# Mutational analysis of a nanobody against a Rieske domain protein

The target is a Rieske 2Fe-2S domain-containing protein from a Bacteroidota bacterium. Its site comprises a short helix, several strands and adjoining loops. All complexes are modelled, and the binding outcomes drawn from them are predictions rather than measurements.

Target sequence: MFFKKETTWVKLFDSAAAVHNRVKVGHVTTIDVSGKKICLAHTTEGLFAVNDKCPHNGASLGNGFCTAEGSVVCPLHRYHFDLKTGRAKSGLGDFVQPYPIEIREDGVFVGFEKTVFTLF

Starting nanobody: QVQLQESGGGLVQPGGSLRLSCAASGFTLSTSYTRWYRQAPGEEREFVAFIFGSEGVTNYADSVKGRFTISRDNGKNTLYLQMNSLKPEDTAVYFCVATRRSYNDSWGQGTQVTVSS

Numbering is sequential along each chain, not by an antibody scheme, and residues belong to the binder unless assigned to the target. Each mutant is built on and compared with the reference, initially the starting nanobody. Mutations are carried forward only where stated.

## Ser30Asp and Val57Leu

Predicted affinity following Ser30Asp and Val57Leu decreases sharply, and no reliable complex emerges. Ser30 in CDR1 grazes target Glu105, which could repel an aspartate. Val57 in CDR2 rests against helix residues Ala16, Ala17 and His20 of the target, where leucine's different branching may fit poorly.

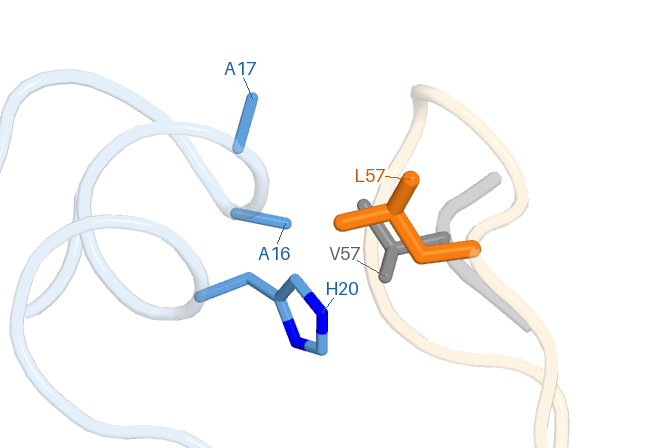
Val57Leu beside target Ala16, Ala17 and His20, with the old side chain gray, the new one orange and target residues blue. Only one of the repeated predictions is pictured each time, with dashes for its possible hydrogen bonds; the text counts only contacts that most of the models share.

## Arg35Val and Tyr103Arg

With Arg35Val and Tyr103Arg, the target is expected to find the binder a much looser partner, with no dependable placement. Valine cannot reproduce the hydrogen bond from CDR1 Arg35 to the target Glu45 backbone. Tyr103 in CDR3 lies against target Phe48, Lys84 and Pro100, where the lysine might repel arginine.

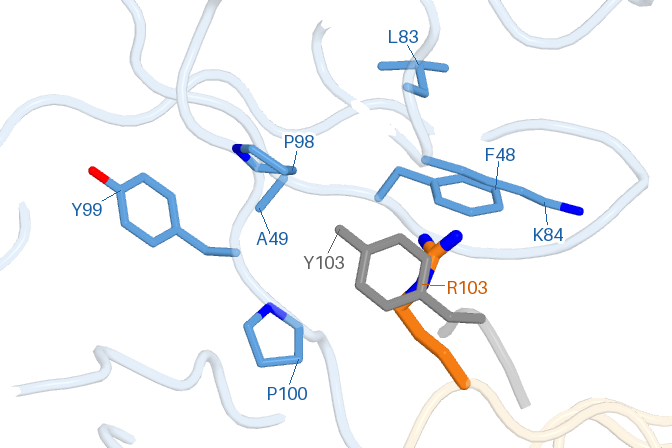
Tyr103Arg, laid onto the reference pose, near target Phe48, Lys84 and Pro100.

## Ser32Gly and Tyr33Phe

The predicted outlook for Ser32Gly with Tyr33Phe is strongly negative, and the binding mode becomes uncertain. In CDR1, Ser32 only brushes target Ile103, whereas Tyr33 hydrogen-bonds to target His42 and the target Thr43 backbone. Losing its hydroxyl is a plausible cause, although glycine could also loosen the loop.

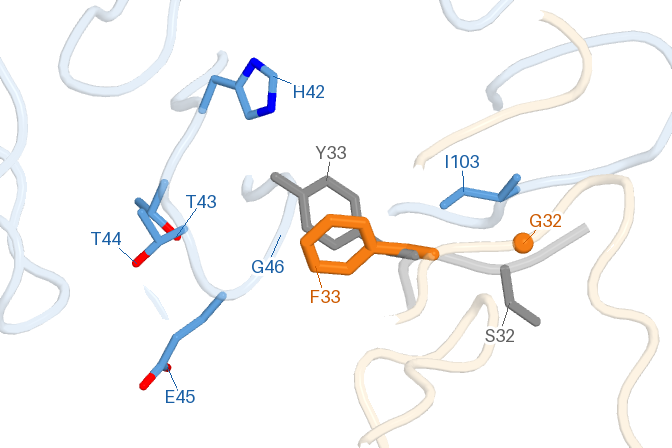
Tyr33Phe and Ser32Gly, laid onto the reference pose, near target His42, Thr43 and Ile103.

## Phe52Trp and Tyr103Asp

Computed affinity following Phe52Trp and Tyr103Asp increases, and this mutant becomes the reference. Phe52 in CDR2 contacts target Ala16, Val19, Leu47 and Ile103. The larger tryptophan also reaches target Val108 and hydrogen-bonds to target His20, suggesting a better fit to this largely hydrophobic patch. Asp103 surrenders most of the tyrosine's contacts, while Asp105 gains a salt bridge to target Lys84.

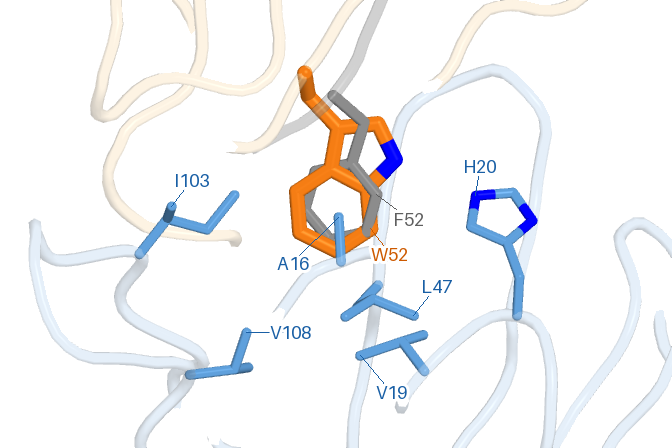
Phe52Trp among target Ala16, Val19, His20, Leu47, Ile103 and Val108.

## Tyr33Lys and Arg101Glu

Engineering in Tyr33Lys and Arg101Glu is predicted to give a far looser partner that lacks a credible pose. Lysine removes the ring lying against target Glu45, Gly46 and Ile103. Arg101 in CDR3 contacts target Trp9 and Glu102, so reversing its charge probably introduces repulsion.

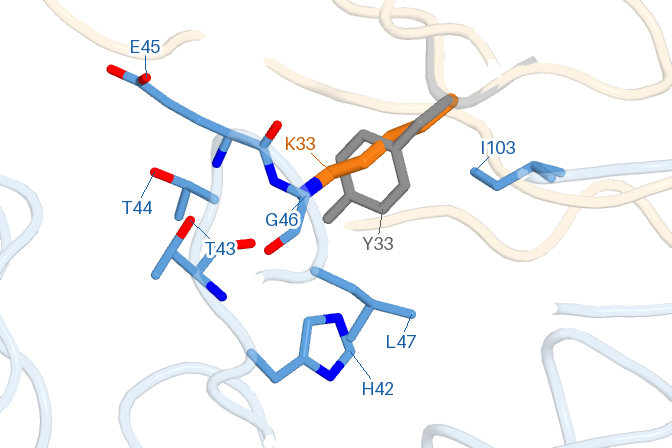
Tyr33Lys, laid onto the reference pose, near target Glu45, Gly46 and Ile103.

## Arg35Lys and Glu55Pro

For Arg35Lys with Glu55Pro, the modelled outlook is negative. Lys35 retains arginine's contacts with target Glu45, although Tyr33 loses touch with that residue. In CDR2, Pro55 abandons the contacts of Glu55 with target Ala16 and Ala17, including a hydrogen bond to the latter's backbone. This disengagement from the helix may explain the decline.

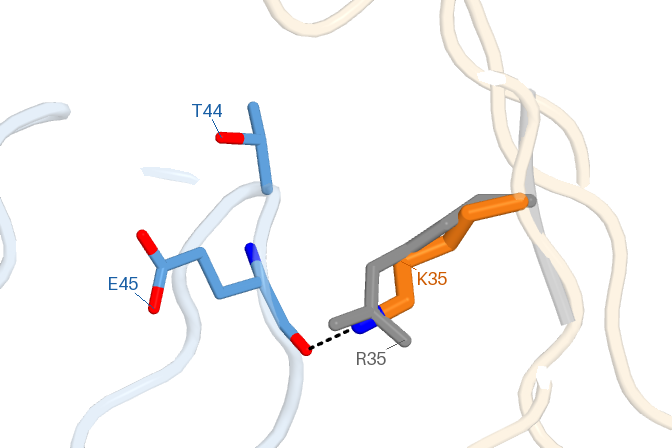
Arg35Lys beside target Thr44 and Glu45.

## Phe50Asp and Ser102Lys

Predicted affinity after Phe50Asp and Ser102Lys falls steeply, leaving the complex poorly defined. Aspartate puts a charge where CDR2 Phe50 covers target His20 and Val25. Ser102 in CDR3 sits against target Phe48 and hydrogen-bonds to the target Ile101 backbone, a close approach that may not accommodate lysine.

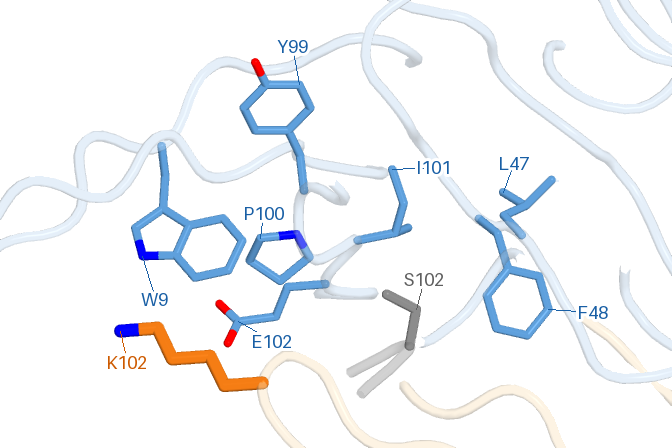
Ser102Lys, laid onto the reference pose, near target Phe48 and Ile101.

## Thr99His and Arg101Tyr

A binder carrying Thr99His and Arg101Tyr is expected to be a much weaker partner, without a trustworthy pose. Thr99 in CDR3 lightly touches target Glu45 and Ile103, and histidine may crowd this space. Tyrosine removes the positive charge beside target Glu102.

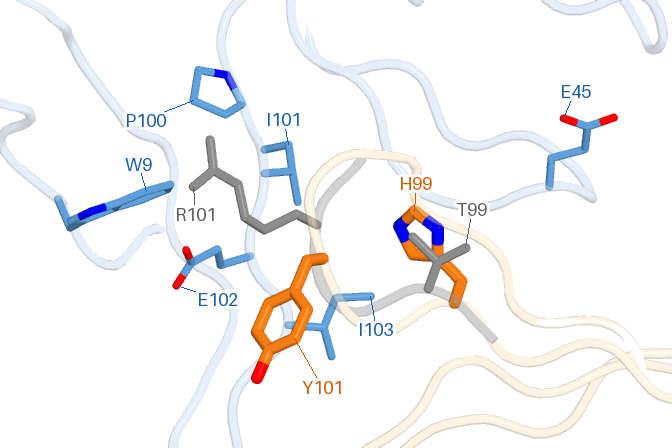
Arg101Tyr and Thr99His near target Trp9, Glu45, Glu102 and Ile103.

## Val57Ile and Asp103Tyr

The computed outlook for Val57Ile with Asp103Tyr is neutral, and the reference stands. Isoleucine preserves valine's contacts with target Ala16 and His20. Tyr103 regains target Phe48, Lys84 and Pro100 and hydrogen-bonds to the target Tyr99 backbone, but the Trp52 hydrogen bond and Asp105 salt bridge disappear. That tyrosine returns without a net penalty suggests Trp52 supplied the earlier gain.

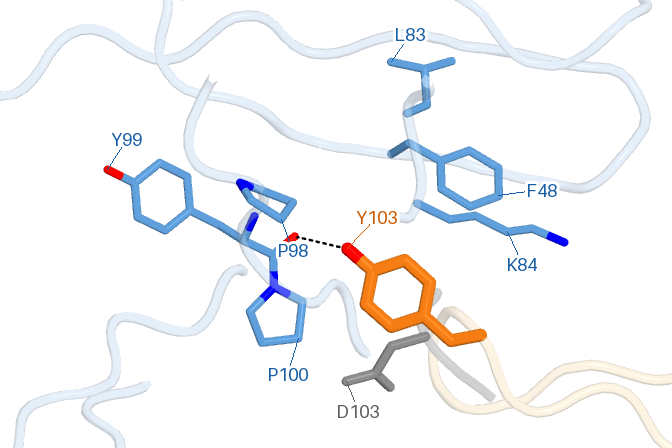
Asp103Tyr beside target Phe48, Lys84, Tyr99 and Pro100.

## Arg35His and Val57Asp

Modelled affinity following Arg35His and Val57Asp drops markedly, and no convincing arrangement is found. Histidine is shorter than arginine and mostly neutral, so it may fail to engage target Glu45. Aspartate replaces a nonpolar contact with target Ala16 and His20 by a charge that is costly to bury.

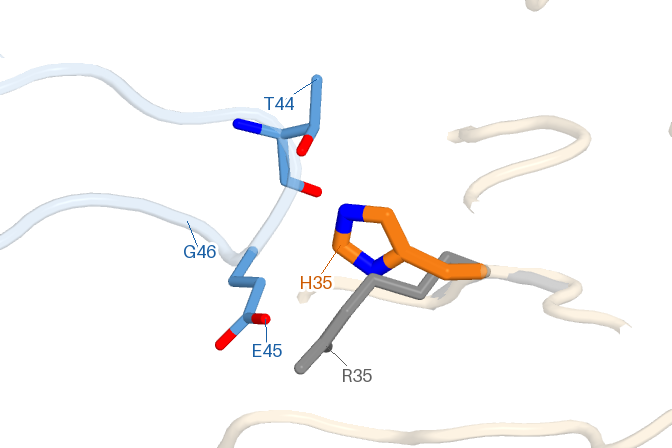
Arg35His, laid onto the reference pose, near target Thr44, Glu45 and Gly46.

## Val57Ile and Asp105Glu

With Val57Ile and Asp105Glu, the target is predicted to find an essentially unchanged partner, so the reference is kept. Ile57 still meets target Ala16, though not target His20. In CDR3, glutamate maintains the salt bridge to target Lys84 and sheds aspartate's close approach to target Glu45, without evident benefit.

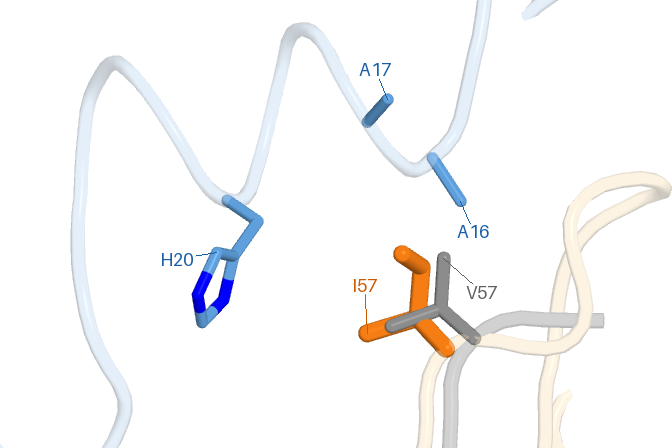
Val57Ile beside target Ala16, Ala17 and His20.

## Tyr33Ser and Arg101Lys

Tyr33Ser with Arg101Lys has a very unfavorable predicted outlook and yields no reliable pose. Serine retains a hydroxyl but probably cannot reach the target Thr43 backbone or replace the ring's packing. Lysine conserves the charge near target Glu102 but lacks arginine's flat guanidinium group, which can lie against rings such as target Trp9.

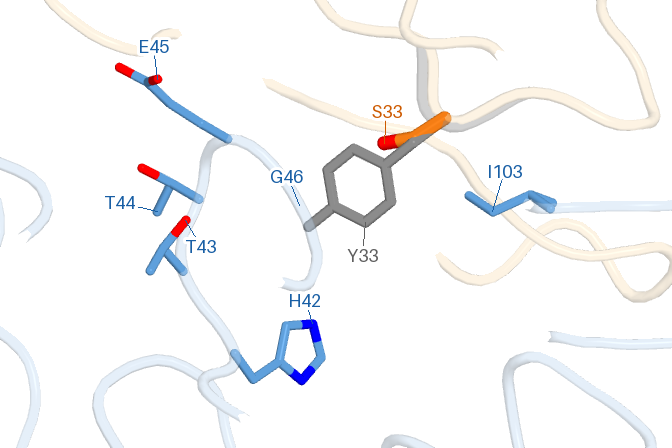
Tyr33Ser, laid onto the reference pose, near target Thr43, Gly46 and Ile103.

## Trp52Asp and Thr99Ile

Computed affinity after Trp52Asp and Thr99Ile decreases greatly, and the binder's position becomes doubtful. Aspartate replaces the large ring against target Val19, Ile103 and Val108 with a small charged group, likely a serious mismatch. Isoleucine adds bulk where Thr99 makes only marginal contact.

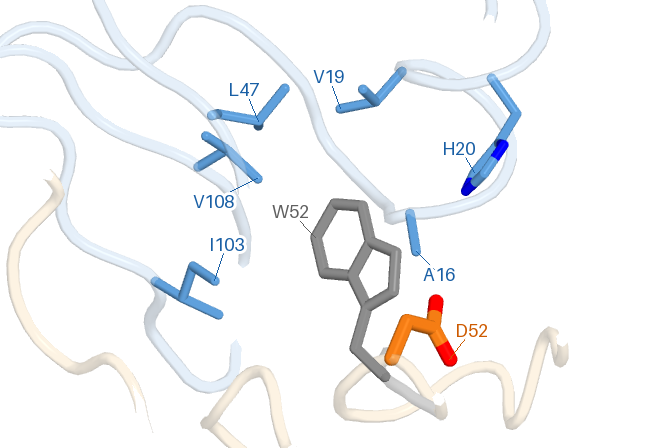
Trp52Asp, laid onto the reference pose, among target Val19, His20, Ile103 and Val108.

## Ser54Arg and Thr99Ser

Introducing Ser54Arg and Thr99Ser is expected to give the target a tighter partner, and this mutant becomes the reference. Ser54 in CDR2 has no persistent contact, whereas arginine hydrogen-bonds to the target Glu105 backbone and may complement that acidic loop. Ser99 still skims target Ile103, and Glu55 gains a hydrogen bond to target Ser15.

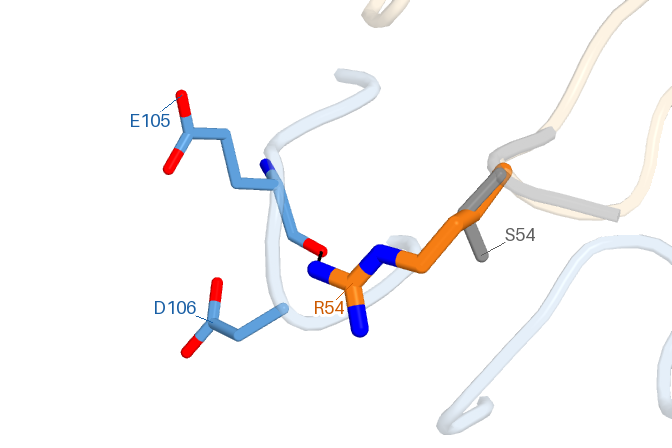
Ser54Arg beside target Glu105 and Asp106.

## Arg54Ser and Asp103Tyr

The predicted outlook for Arg54Ser with Asp103Tyr is negative. Serine forfeits the hydrogen bond to target Glu105. Tyr103 again engages target Phe48, Lys84, Tyr99 and Pro100, while Arg101 and Ser102 lose some packing. Because Asp103Tyr previously appeared in a neutral mutant, the loss of Arg54 is the likelier cause.

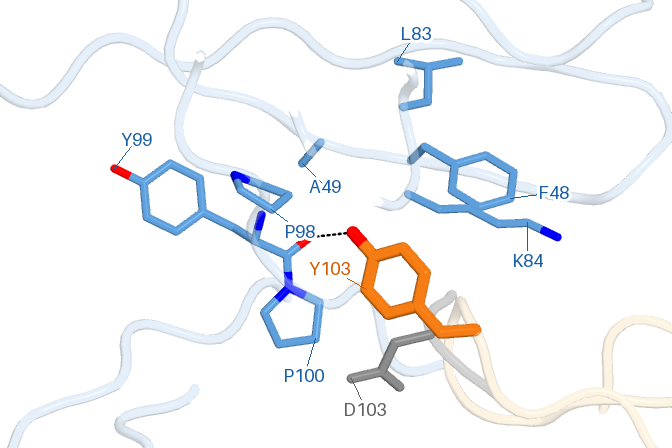
Asp103Tyr near target Phe48, Lys84, Tyr99 and Pro100.

## Arg35Lys and Arg101Lys

Modelled affinity following Arg35Lys and Arg101Lys decreases substantially, although both charges are conserved. Lys35 keeps the hydrogen bond to the target Glu45 backbone but loses its packing there. Lys101 still touches target Glu102, but the salt bridge and the contact with target Trp9 are gone, as is the Asp105 salt bridge. Arginine's shape therefore seems to matter at one or both positions.

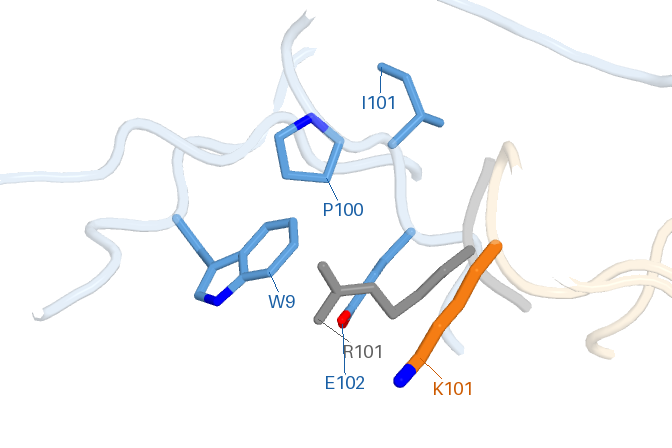
Arg101Lys beside target Trp9 and Glu102.

## Ser30Gly and Ser32Ala

With Ser30Gly and Ser32Ala, the binder is predicted to be a tighter partner, and both mutations enter the reference. Gly30 merely grazes target Glu105, and Ala32, like serine, only brushes target Ile103, so direct contacts do not explain the gain. New hydrogen bonds link Thr31 to target Glu105, Tyr33 to the target Thr44 backbone and Arg100 to the target Ile103 backbone, suggesting that CDR1 settles differently.

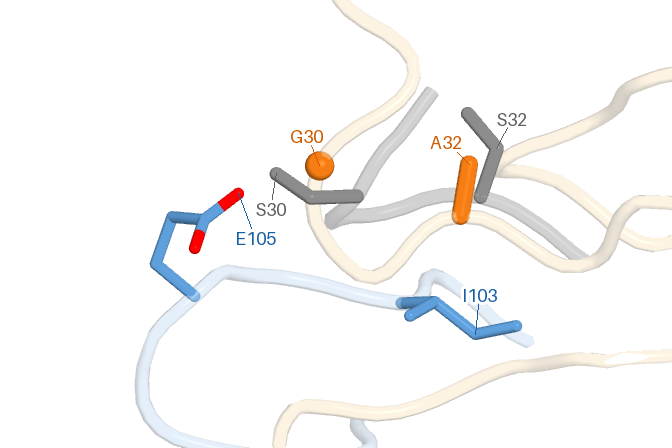
Ser32Ala and Ser30Gly near target Ile103 and Glu105.

## Tyr33His and Phe50Ile

For Tyr33His with Phe50Ile, the computed outlook is strongly negative. Histidine still contacts target Gly46 and Ile103 but loses tyrosine's hydrogen bonds to the backbone of target Thr43, Thr44 and Gly46. Isoleucine gives up target His20 and Val25, making only slight contact with the target's Thr44 loop. Trp52 also loses packing, so the smaller side chains may unsettle their neighbors.

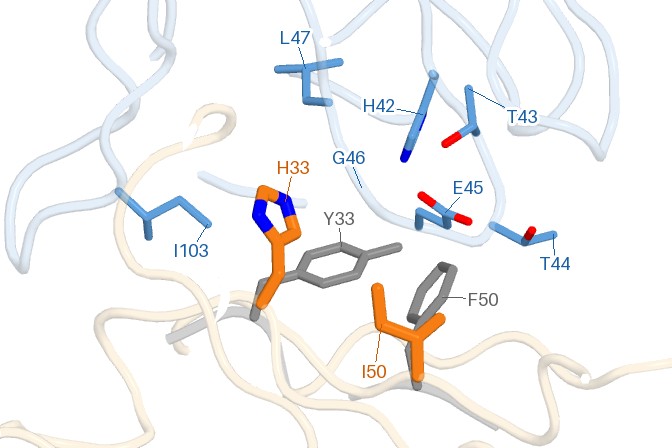
Tyr33His and Phe50Ile near target Thr43, Thr44, Gly46 and Ile103.

## Final design and interface requirements

The best design carries Ser30Gly, Ser32Ala, Phe52Trp, Ser54Arg, Thr99Ser and Tyr103Asp. It is predicted to bind far better than the starting nanobody, through a confidently modelled interface.

Final sequence: QVQLQESGGGLVQPGGSLRLSCAASGFTLGTAYTRWYRQAPGEEREFVAFIWGREGVTNYADSVKGRFTISRDNGKNTLYLQMNSLKPEDTAVYFCVASRRSDNDSWGQGTQVTVSS

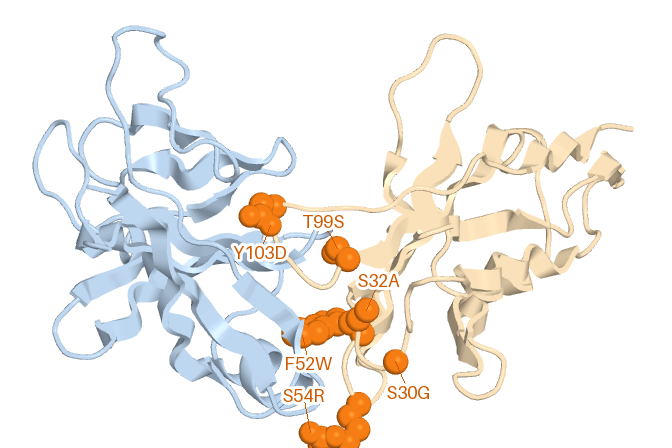
The final complex, with the target pale blue, the binder pale orange and side chains differing from the start shown as orange spheres.

Because mutations were tested in pairs, individual preferences remain inferences. The predictions favor an aromatic center: Tyr33 hydrogen-bonding to the backbone around target Thr44, Phe50 covering target His20 and Val25, and Trp52 filling the hydrophobic patch around target Val19 and Ile103. Against the target helix, they favor Glu55 and either valine or isoleucine at 57.

They also favor arginine at 35, 54 and 101, facing target Glu45, Glu105 and Glu102, respectively. Arg100 and the small Ser102 form backbone hydrogen bonds along the target strand at Ile103 and Ile101. Small residues suit positions 30, 32 and 99, while 103 tolerates aspartate or tyrosine and 105 either acidic residue.

The changes to avoid, judging by these predictions, are replacement of Tyr33, aspartate at 50, 52 or 57, bulk at 99 or 102, and substitution of Arg35 or Arg101, even with lysine.